# Nanobody design against a bacterial DinB-like domain-containing protein

Target sequence: MPRDVGLLHDQLHRAFTGPAWHGPSVRAVLAGVSATTAAAHPIAGGHSIWEIAKHIAAWKAFVRRRIEGEPIESVAADDDWPAVGEASDAAWTDALADLESAHEKLLATVAGLDAGRLAAPLASEPGTTETVYTTVLGIVQHDLYHAGQMAVLKRAAGSGDDR

Starting nanobody: EVQLVESGGGLVQTGGSLRLSCTASGSISIFFVMGWYRQVPGTQYELVAGIFKTGNKVYEDSVKGRFTISRDNAKNTLYLQMNSLKPEDTGMYYCAGYDRETLEASWGQGTQVTVSS

This is the structural model for those sequences.
Amino acid sequence: MPRDVGLLHDQLHRAFTGPAWHGPSVRAVLAGVSATTAAAHPIAGGHSIWEIAKHIAAWKAFVRRRIEGEPIESVAADDDWPAVGEASDAAWTDALADLESAHEKLLATVAGLDAGRLAAPLASEPGTTETVYTTVLGIVQHDLYHAGQMAVLKRAAGSGDDR
Amino acid sequence: EVQLVESGGGLVQTGGSLRLSCTASGSISIFFVMGWYRQVPGTQYELVAGIFKTGNKVYEDSVKGRFTISRDNAKNTLYLQMNSLKPEDTGMYYCAGYDRETLEASWGQGTQVTVSS
Repeated sequence: MPRDVGLLHDQLHRAFTGPAWHGPSVRAVLAGVSATTAAAHPIAGGHSIWEIAKHIAAWKAFVRRRIEGEPIESVAADDDWPAVGEASDAAWTDALADLESAHEKLLATVAGLDAGRLAAPLASEPGTTETVYTTVLGIVQHDLYHAGQMAVLKRAAGSGDDR
Repeated sequence: EVQLVESGGGLVQTGGSLRLSCTASGSISIFFVMGWYRQVPGTQYELVAGIFKTGNKVYEDSVKGRFTISRDNAKNTLYLQMNSLKPEDTGMYYCAGYDRETLEASWGQGTQVTVSS
């Protein structure tokens, strides 16, 4: 019989690696994305795929640290949305590797959770209230929310080539 | 239903080494991920190292370069080689494995590691 922690772990895995319940997983949407496409800002005022990938990785790391007891109550803007430096192929490869590592570390941490902790409070942004459960489920939602954004950006960056 | 039993803990001086073993009552190849977790009483569990069925390994930043996780599927045993030990590595070390097909984790009862100044 599945345990509540195992069910959350399964959802984390599906949202990132796939298959997601709906739409592409994070890994699926990033498949085949070049450094040039990742760095582009095809929607005025919006983030690039690269900025979103770094943002996802950062929040997987923050969530993991909170689960392990670090009292991170606020996240500075530069940590929330880490800057993309010079947009090289090597830097994009490194960003993807960092994202995979952050995800795998989070999966391993969640695999070790005791079910009794799910209702336990965690550090969260001022004016919010989070538990271990809402935080882990929140990262599942966060992955798919941003996978949808990246899917749109990917199409926008490539739409001129269809003709 | 797979039982896990840790061994190899003990008292060691700063800079020393220990090798932890985790022996399973059944095949460890069933686990999507196995890991070593540590706890000082009154604190949360901290991931130390994990190894995925794929062979991918992850390490907590504070142990990277000093600790090595490995497994021997033929012996149904997970290992943690701990080198350059520090007092902050002191804690109860647990082995756990997660099976994605059953959505269940198996835990050992832990082995104490104490690093003296």

The site is largely helical. The binder's CDR1 and CDR3 meet the target around Gly6, His9, Asp10 and His13, while CDR2 and the framework cover the target's Glu104, Lys105, Leu107, Ala108 and Gly112. Numbering is sequential along each chain and follows no antibody scheme. All structures and outcomes here are computed predictions, and none has been measured.

1. The binder takes isoleucine in place of Val58, threonine in place of Tyr98 and tyrosine in place of Leu103. On the target, Val58 touches Glu104 and Lys105, Tyr98 hydrogen-bonds to the Gly6 backbone, and Leu103 meets Gly6, Leu7 and Asp10. By the score, this variant is far inferior to the starting design, which is kept. No reliable pose emerges to show which mutation is responsible.

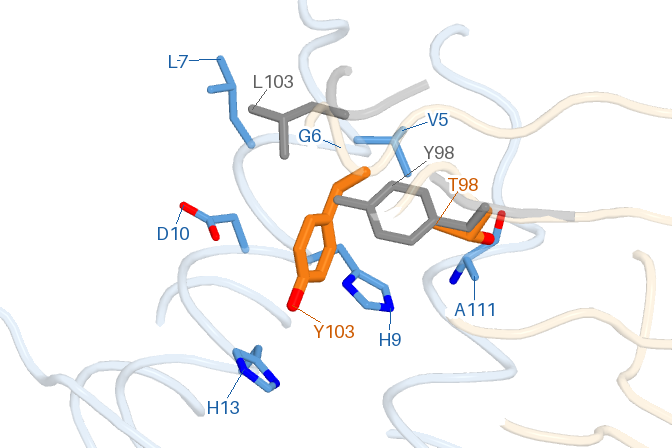
Binder Tyr103 and Thr98 near target Gly6, His9 and Asp10, with old side chains gray, new ones orange and target residues blue. Each close-up shows one of several predicted models, with close polar atoms joined by dashes; some don't hold up in repeat predictions, and the text doesn't count them.

2. Phenylalanine goes in place of binder Tyr98, which lies against target Gly6, His9 and Ala111. The modelled interaction gets stronger, making this the best design so far. The ring keeps those neighbours without the backbone hydrogen bond, suggesting that packing matters more than the hydroxyl in this setting.

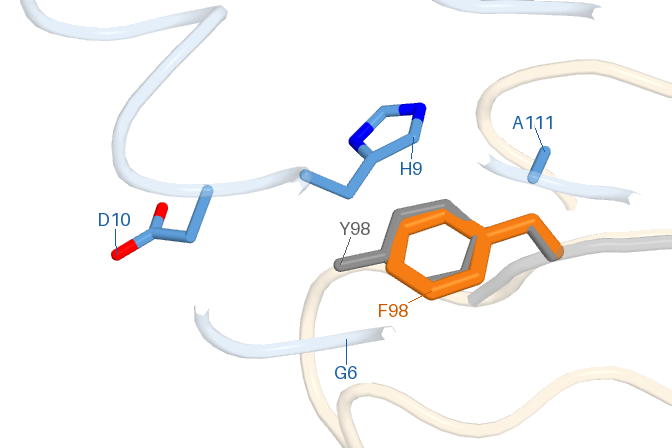
Phenylalanine in place of binder Tyr98, beside target Gly6, His9 and Ala111.

3. This variant has methionine in place of Leu103, a CDR3 residue now resting on target Gly6 and Leu7. It is inferior by the score, so leucine stays. Methionine keeps both contacts and reaches target Asp10, while binder Glu60 loses both its salt bridge to target Arg64 and its proximity to the like-charged Glu68. The lost bridge, or the cost of ordering a flexible side chain, may outweigh the gains.

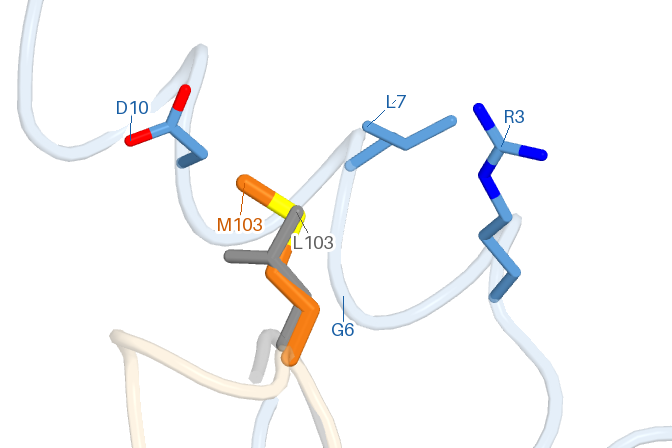
Methionine in place of binder Leu103, near target Gly6, Leu7 and Asp10.

4. CDR1 receives histidine in place of Phe32 and leucine in place of Val33. Phe32 contacts target His9, His13 and Leu107, whereas Val33 only grazes His9, Ala108 and Ala111. The pair proves superior by the score and is carried forward. His32 hydrogen-bonds to target His9, Leu33 settles against target Ala108, and binder Phe98 gains target Met1, although framework contacts with target Glu68 are lost. Either the new polar bond or leucine's longer reach could explain the gain.

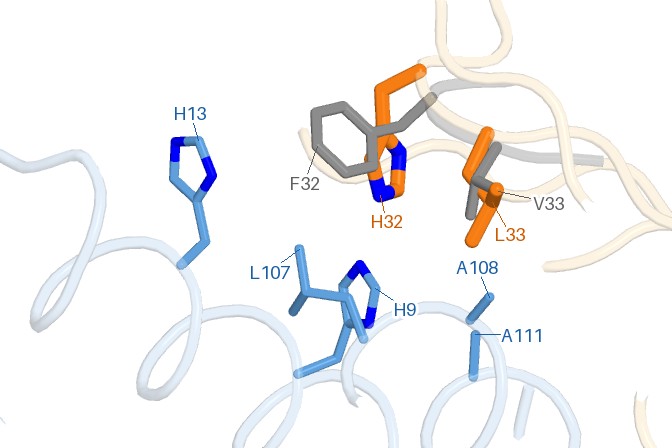
Binder His32 and Leu33 with target His9, His13 and Ala108.

5. The binder mutations are tyrosine in place of His32, tyrosine in place of Phe98 and leucine in place of Ala105. On the target, His32 bonds to His9, Phe98 touches Met1 and Ala111, and Ala105 touches Met1. The modelled interaction strengthens, and this becomes the best design so far. Tyr32 lies against target His9 and His13, Tyr98 restores the bond to the Gly6 backbone, and Leu105 in CDR3 reaches target Val5 and Ala111. That added hydrophobic packing plausibly helps, but its effect is not isolated.

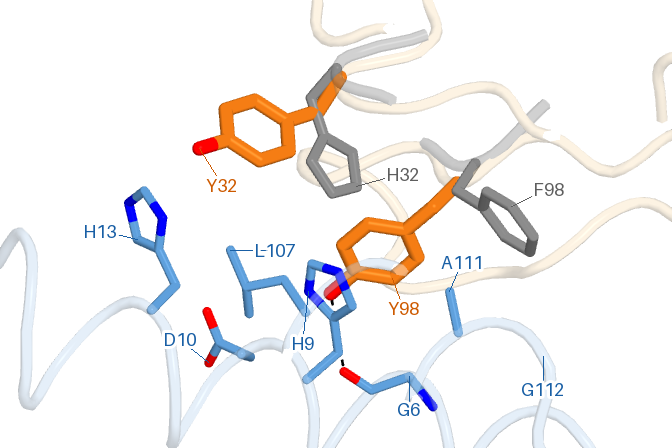
Binder Tyr98 and Tyr32 with target Gly6, His9 and His13.

6. Arginine in place of Tyr32 accompanies two CDR2 mutations, valine in place of Phe52 and isoleucine in place of Val58. On the target, Tyr32 covers His9 and His13, Phe52 covers Glu104 and Leu107, and Val58 meets Glu104 and Lys105. The modelled interaction gets much weaker, and variant 5 is retained. The binder has no dependable placement, possibly because two aromatic surfaces disappear together.

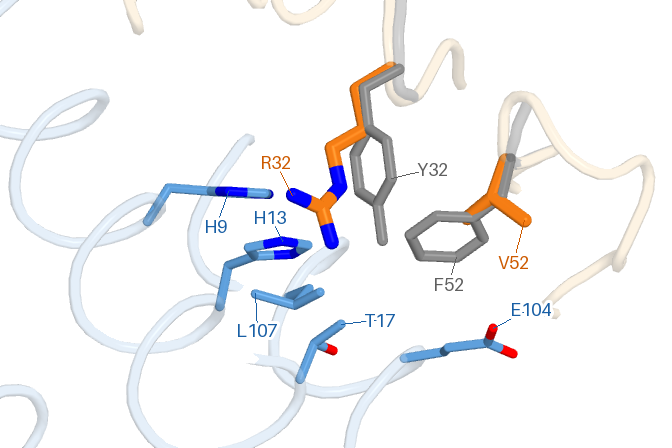
Binder Arg32 and Val52 near target His9, His13, Glu104 and Leu107.

7. The binder carries alanine in place of Tyr32, leucine in place of Phe52 and tyrosine in place of Leu103. The outgoing rings touch the target's histidine pair, Glu104 and Leu107, and Leu103 touches its Asp10. This set is far inferior by the score and is dropped. Its contacts are uncertain, though smaller side chains at 32 and 52 could leave gaps.

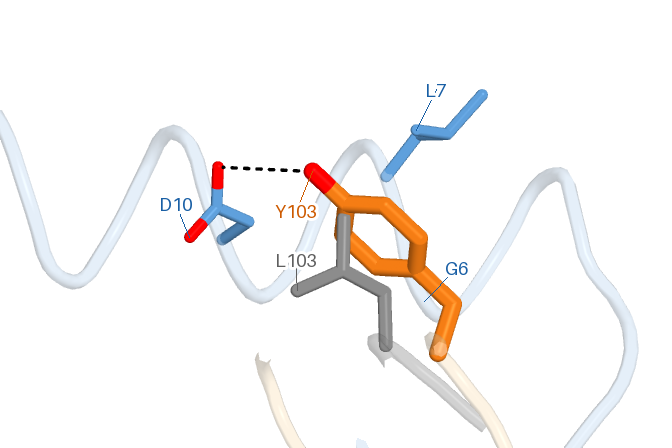
Tyrosine in place of binder Leu103, near target Gly6, Leu7 and Asp10.

8. Here the binder has arginine in place of Tyr32, tryptophan in place of Tyr98 and valine in place of Leu103. Together the old residues cover target Gly6, His9, Asp10 and His13. Against variant 5, the modelled interaction weakens sharply. No trustworthy pose results; tryptophan may be too bulky so near the helix backbone, but the other mutations could matter equally.

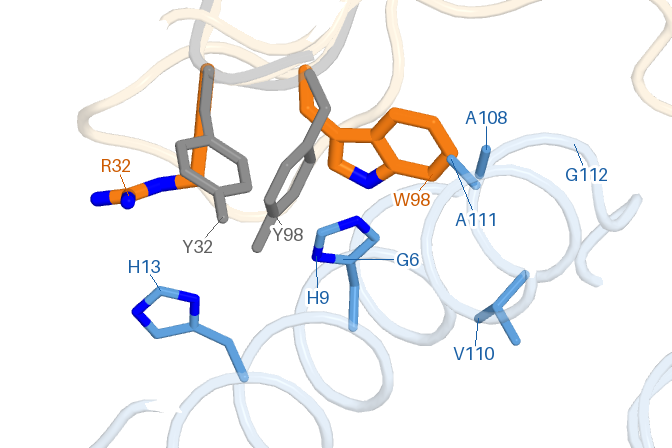
Binder Trp98 and Arg32 with target Gly6, His9 and His13.

9. Tyrosine in place of Phe52 is paired with asparagine in place of Leu103. These binder positions face target Glu104 and Leu107, and target Asp10, respectively. By the score the result is greatly inferior to variant 5. The binding mode is unresolved, but both mutations add polar groups that may be costly to bury.

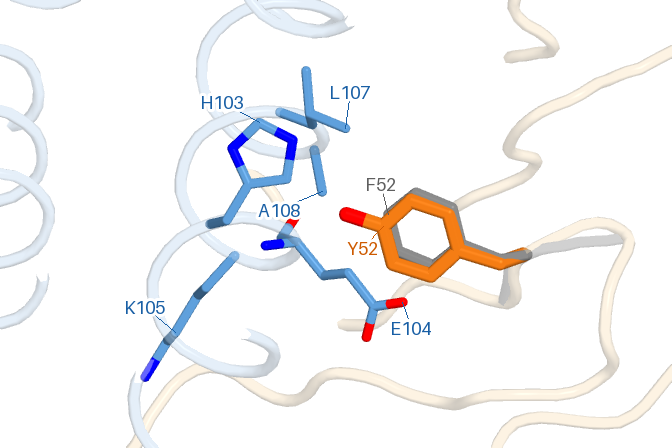
Tyrosine in place of binder Phe52, beside target Glu104 and Leu107.

10. The binder gets tryptophan in place of Tyr32, next to target His9 and His13, and leucine in place of Phe52, next to target Glu104 and Leu107. A much weaker modelled interaction leaves the best design so far unchanged. With no firm pose, one can only infer that shape matters here as well as hydrophobicity.

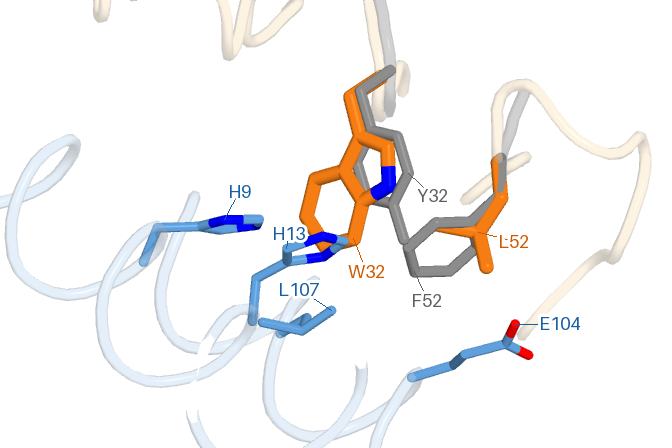
Binder Trp32 and Leu52 with target His9, His13, Glu104 and Leu107.

11. This variant puts glycine in place of Tyr32, isoleucine in place of Leu33 and tryptophan in place of Phe52. Those binder residues contact the target's histidine pair, Ala108, and Glu104 with Leu107, respectively. It is far inferior to variant 5 by the score. The complex is poorly defined; a looser CDR1 or crowding at position 52 might contribute.

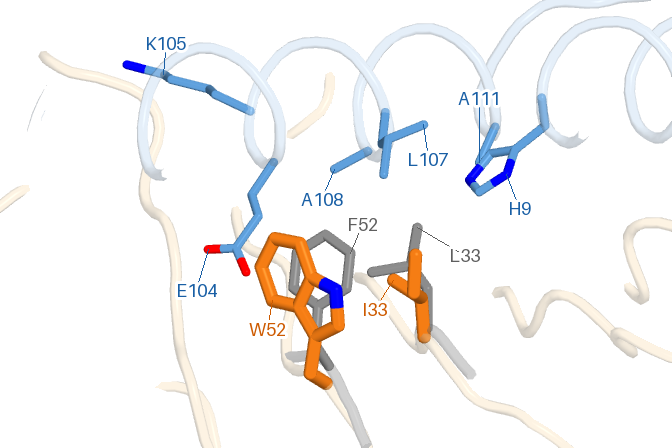
Binder Trp52 and Ile33 near target Glu104, Leu107 and Ala108.

12. The sole mutation is glutamate in place of binder Tyr98, which bonds to the target's Gly6 backbone and leans on His9. The modelled interaction becomes far weaker, so tyrosine stays. No new contacts can be assigned. Glutamate removes the ring that tyrosine and phenylalanine share and brings negative charge near target Asp10, both probably unfavorable.

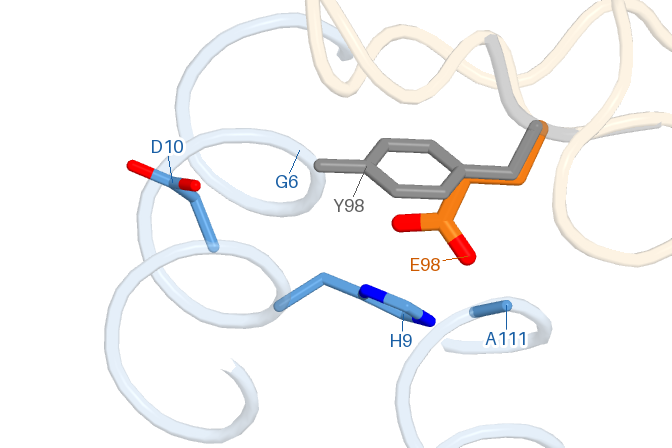
Glutamate in place of binder Tyr98, near target Gly6, His9 and Asp10.

13. The binder takes glutamine in place of Tyr32, valine in place of Leu33 and glutamate in place of Phe52. The former residues span target His9, His13, Glu104, Leu107 and Ala108. The score marks this variant as far inferior, and it is discarded. Its pose is unreliable, but lost packing and repulsion between binder Glu52 and target Glu104 are plausible causes.

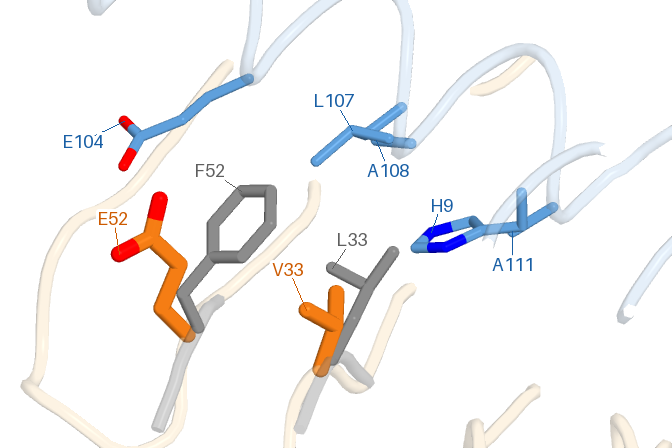
Binder Val33 and Glu52 with target Glu104, Leu107 and Ala108.

14. The binder mutations are isoleucine in place of Val58, leucine in place of Arg100 and arginine in place of Thr102. Val58 meets target Glu104 and Lys105, Arg100 forms a salt bridge with target Asp10, and Thr102 skims target Arg3. Relative to variant 5, the modelled interaction is much weaker. No clear pose is available, though losing the bridge or adding positive charge near Arg3 could be responsible.

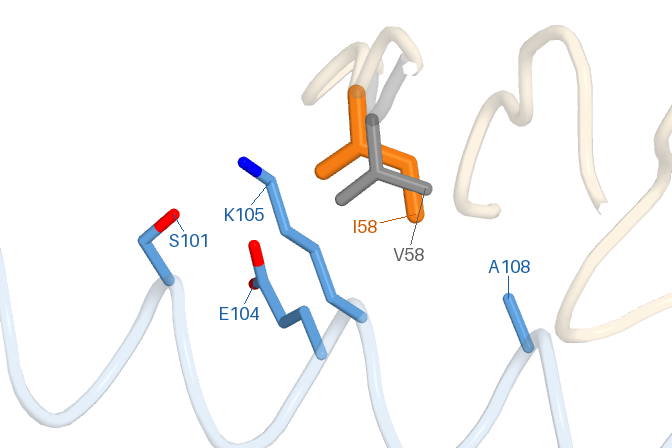
Isoleucine in place of binder Val58, beside target Glu104 and Lys105.

15. Phenylalanine stands in place of binder Tyr32, which rests on target His9 and His13. The variant is far inferior by the score and is not kept. Removing just the hydroxyl leaves no convincing pose. The contacts do not explain this, since Tyr32 shows no hydrogen bond to the target and phenylalanine packs here in the starting design.

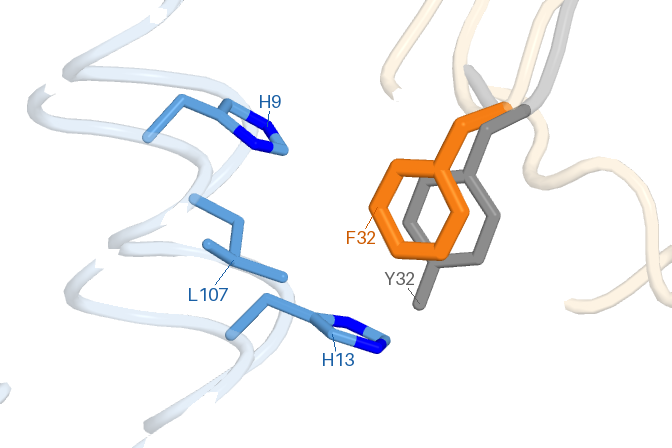
Phenylalanine in place of binder Tyr32, with target His9, His13 and Leu107.

16. The binder receives glutamate in place of Val58, histidine in place of Arg100 and arginine in place of Leu103. Val58 adjoins target Glu104 and Lys105, while Arg100 and Leu103 both engage target Asp10. The modelled interaction weakens greatly, and the best design so far stands. The arrangement is uncertain; an acid beside target Glu104 and removal of the Arg100 salt bridge may both hurt.

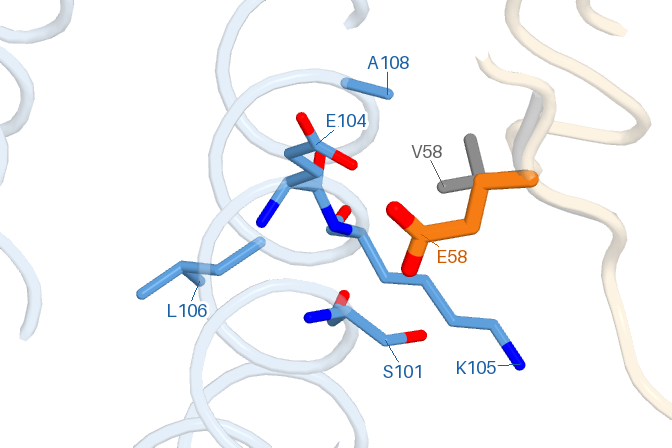
Glutamate in place of binder Val58, near target Glu104 and Lys105.

Variant 5 is the best overall, far superior to the start by the score and with a confidently predicted interface. Its net changes are tyrosine in place of Phe32, leucine in place of Val33 and leucine in place of Ala105.

Final nanobody: EVQLVESGGGLVQTGGSLRLSCTASGSISIFYLMGWYRQVPGTQYELVAGIFKTGNKVYEDSVKGRFTISRDNAKNTLYLQMNSLKPEDTGMYYCAGYDRETLELSWGQGTQVTVSS

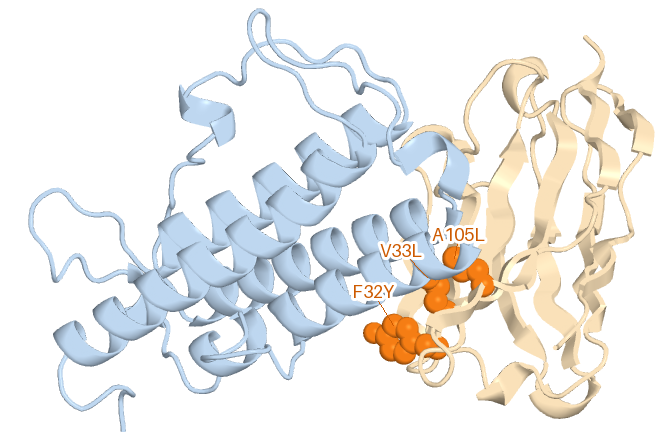
The whole final complex, with the target pale blue, the binder pale orange and side chains that differ from the start as orange spheres.

The predictions favor a binder with aromatic rings around target His9. Position 98 accepts phenylalanine or tyrosine, while position 32 prefers tyrosine to phenylalanine in the final setting. Leucines at 33 and 105 suit the nonpolar target residues Ala108, Val5 and Ala111, although neither is tested alone.

The favored design also keeps Phe52 against target Leu107, Val58 beside target Glu104, and Leu103 on target Asp10. Salt bridges join binder Arg100 to target Asp10 and binder Asp61 to target Lys105. Binder Tyr37 and Asn56 hydrogen-bond to the target's Ala108 backbone and Glu104, respectively.

The predictions argue against glutamate at binder position 98 and, less strongly, methionine at 103. Every variant that alters binder Phe52, Val58 or Arg100 has a much weaker modelled interaction, but each carries other mutations too, so keeping those residues is a precaution rather than a demonstrated need.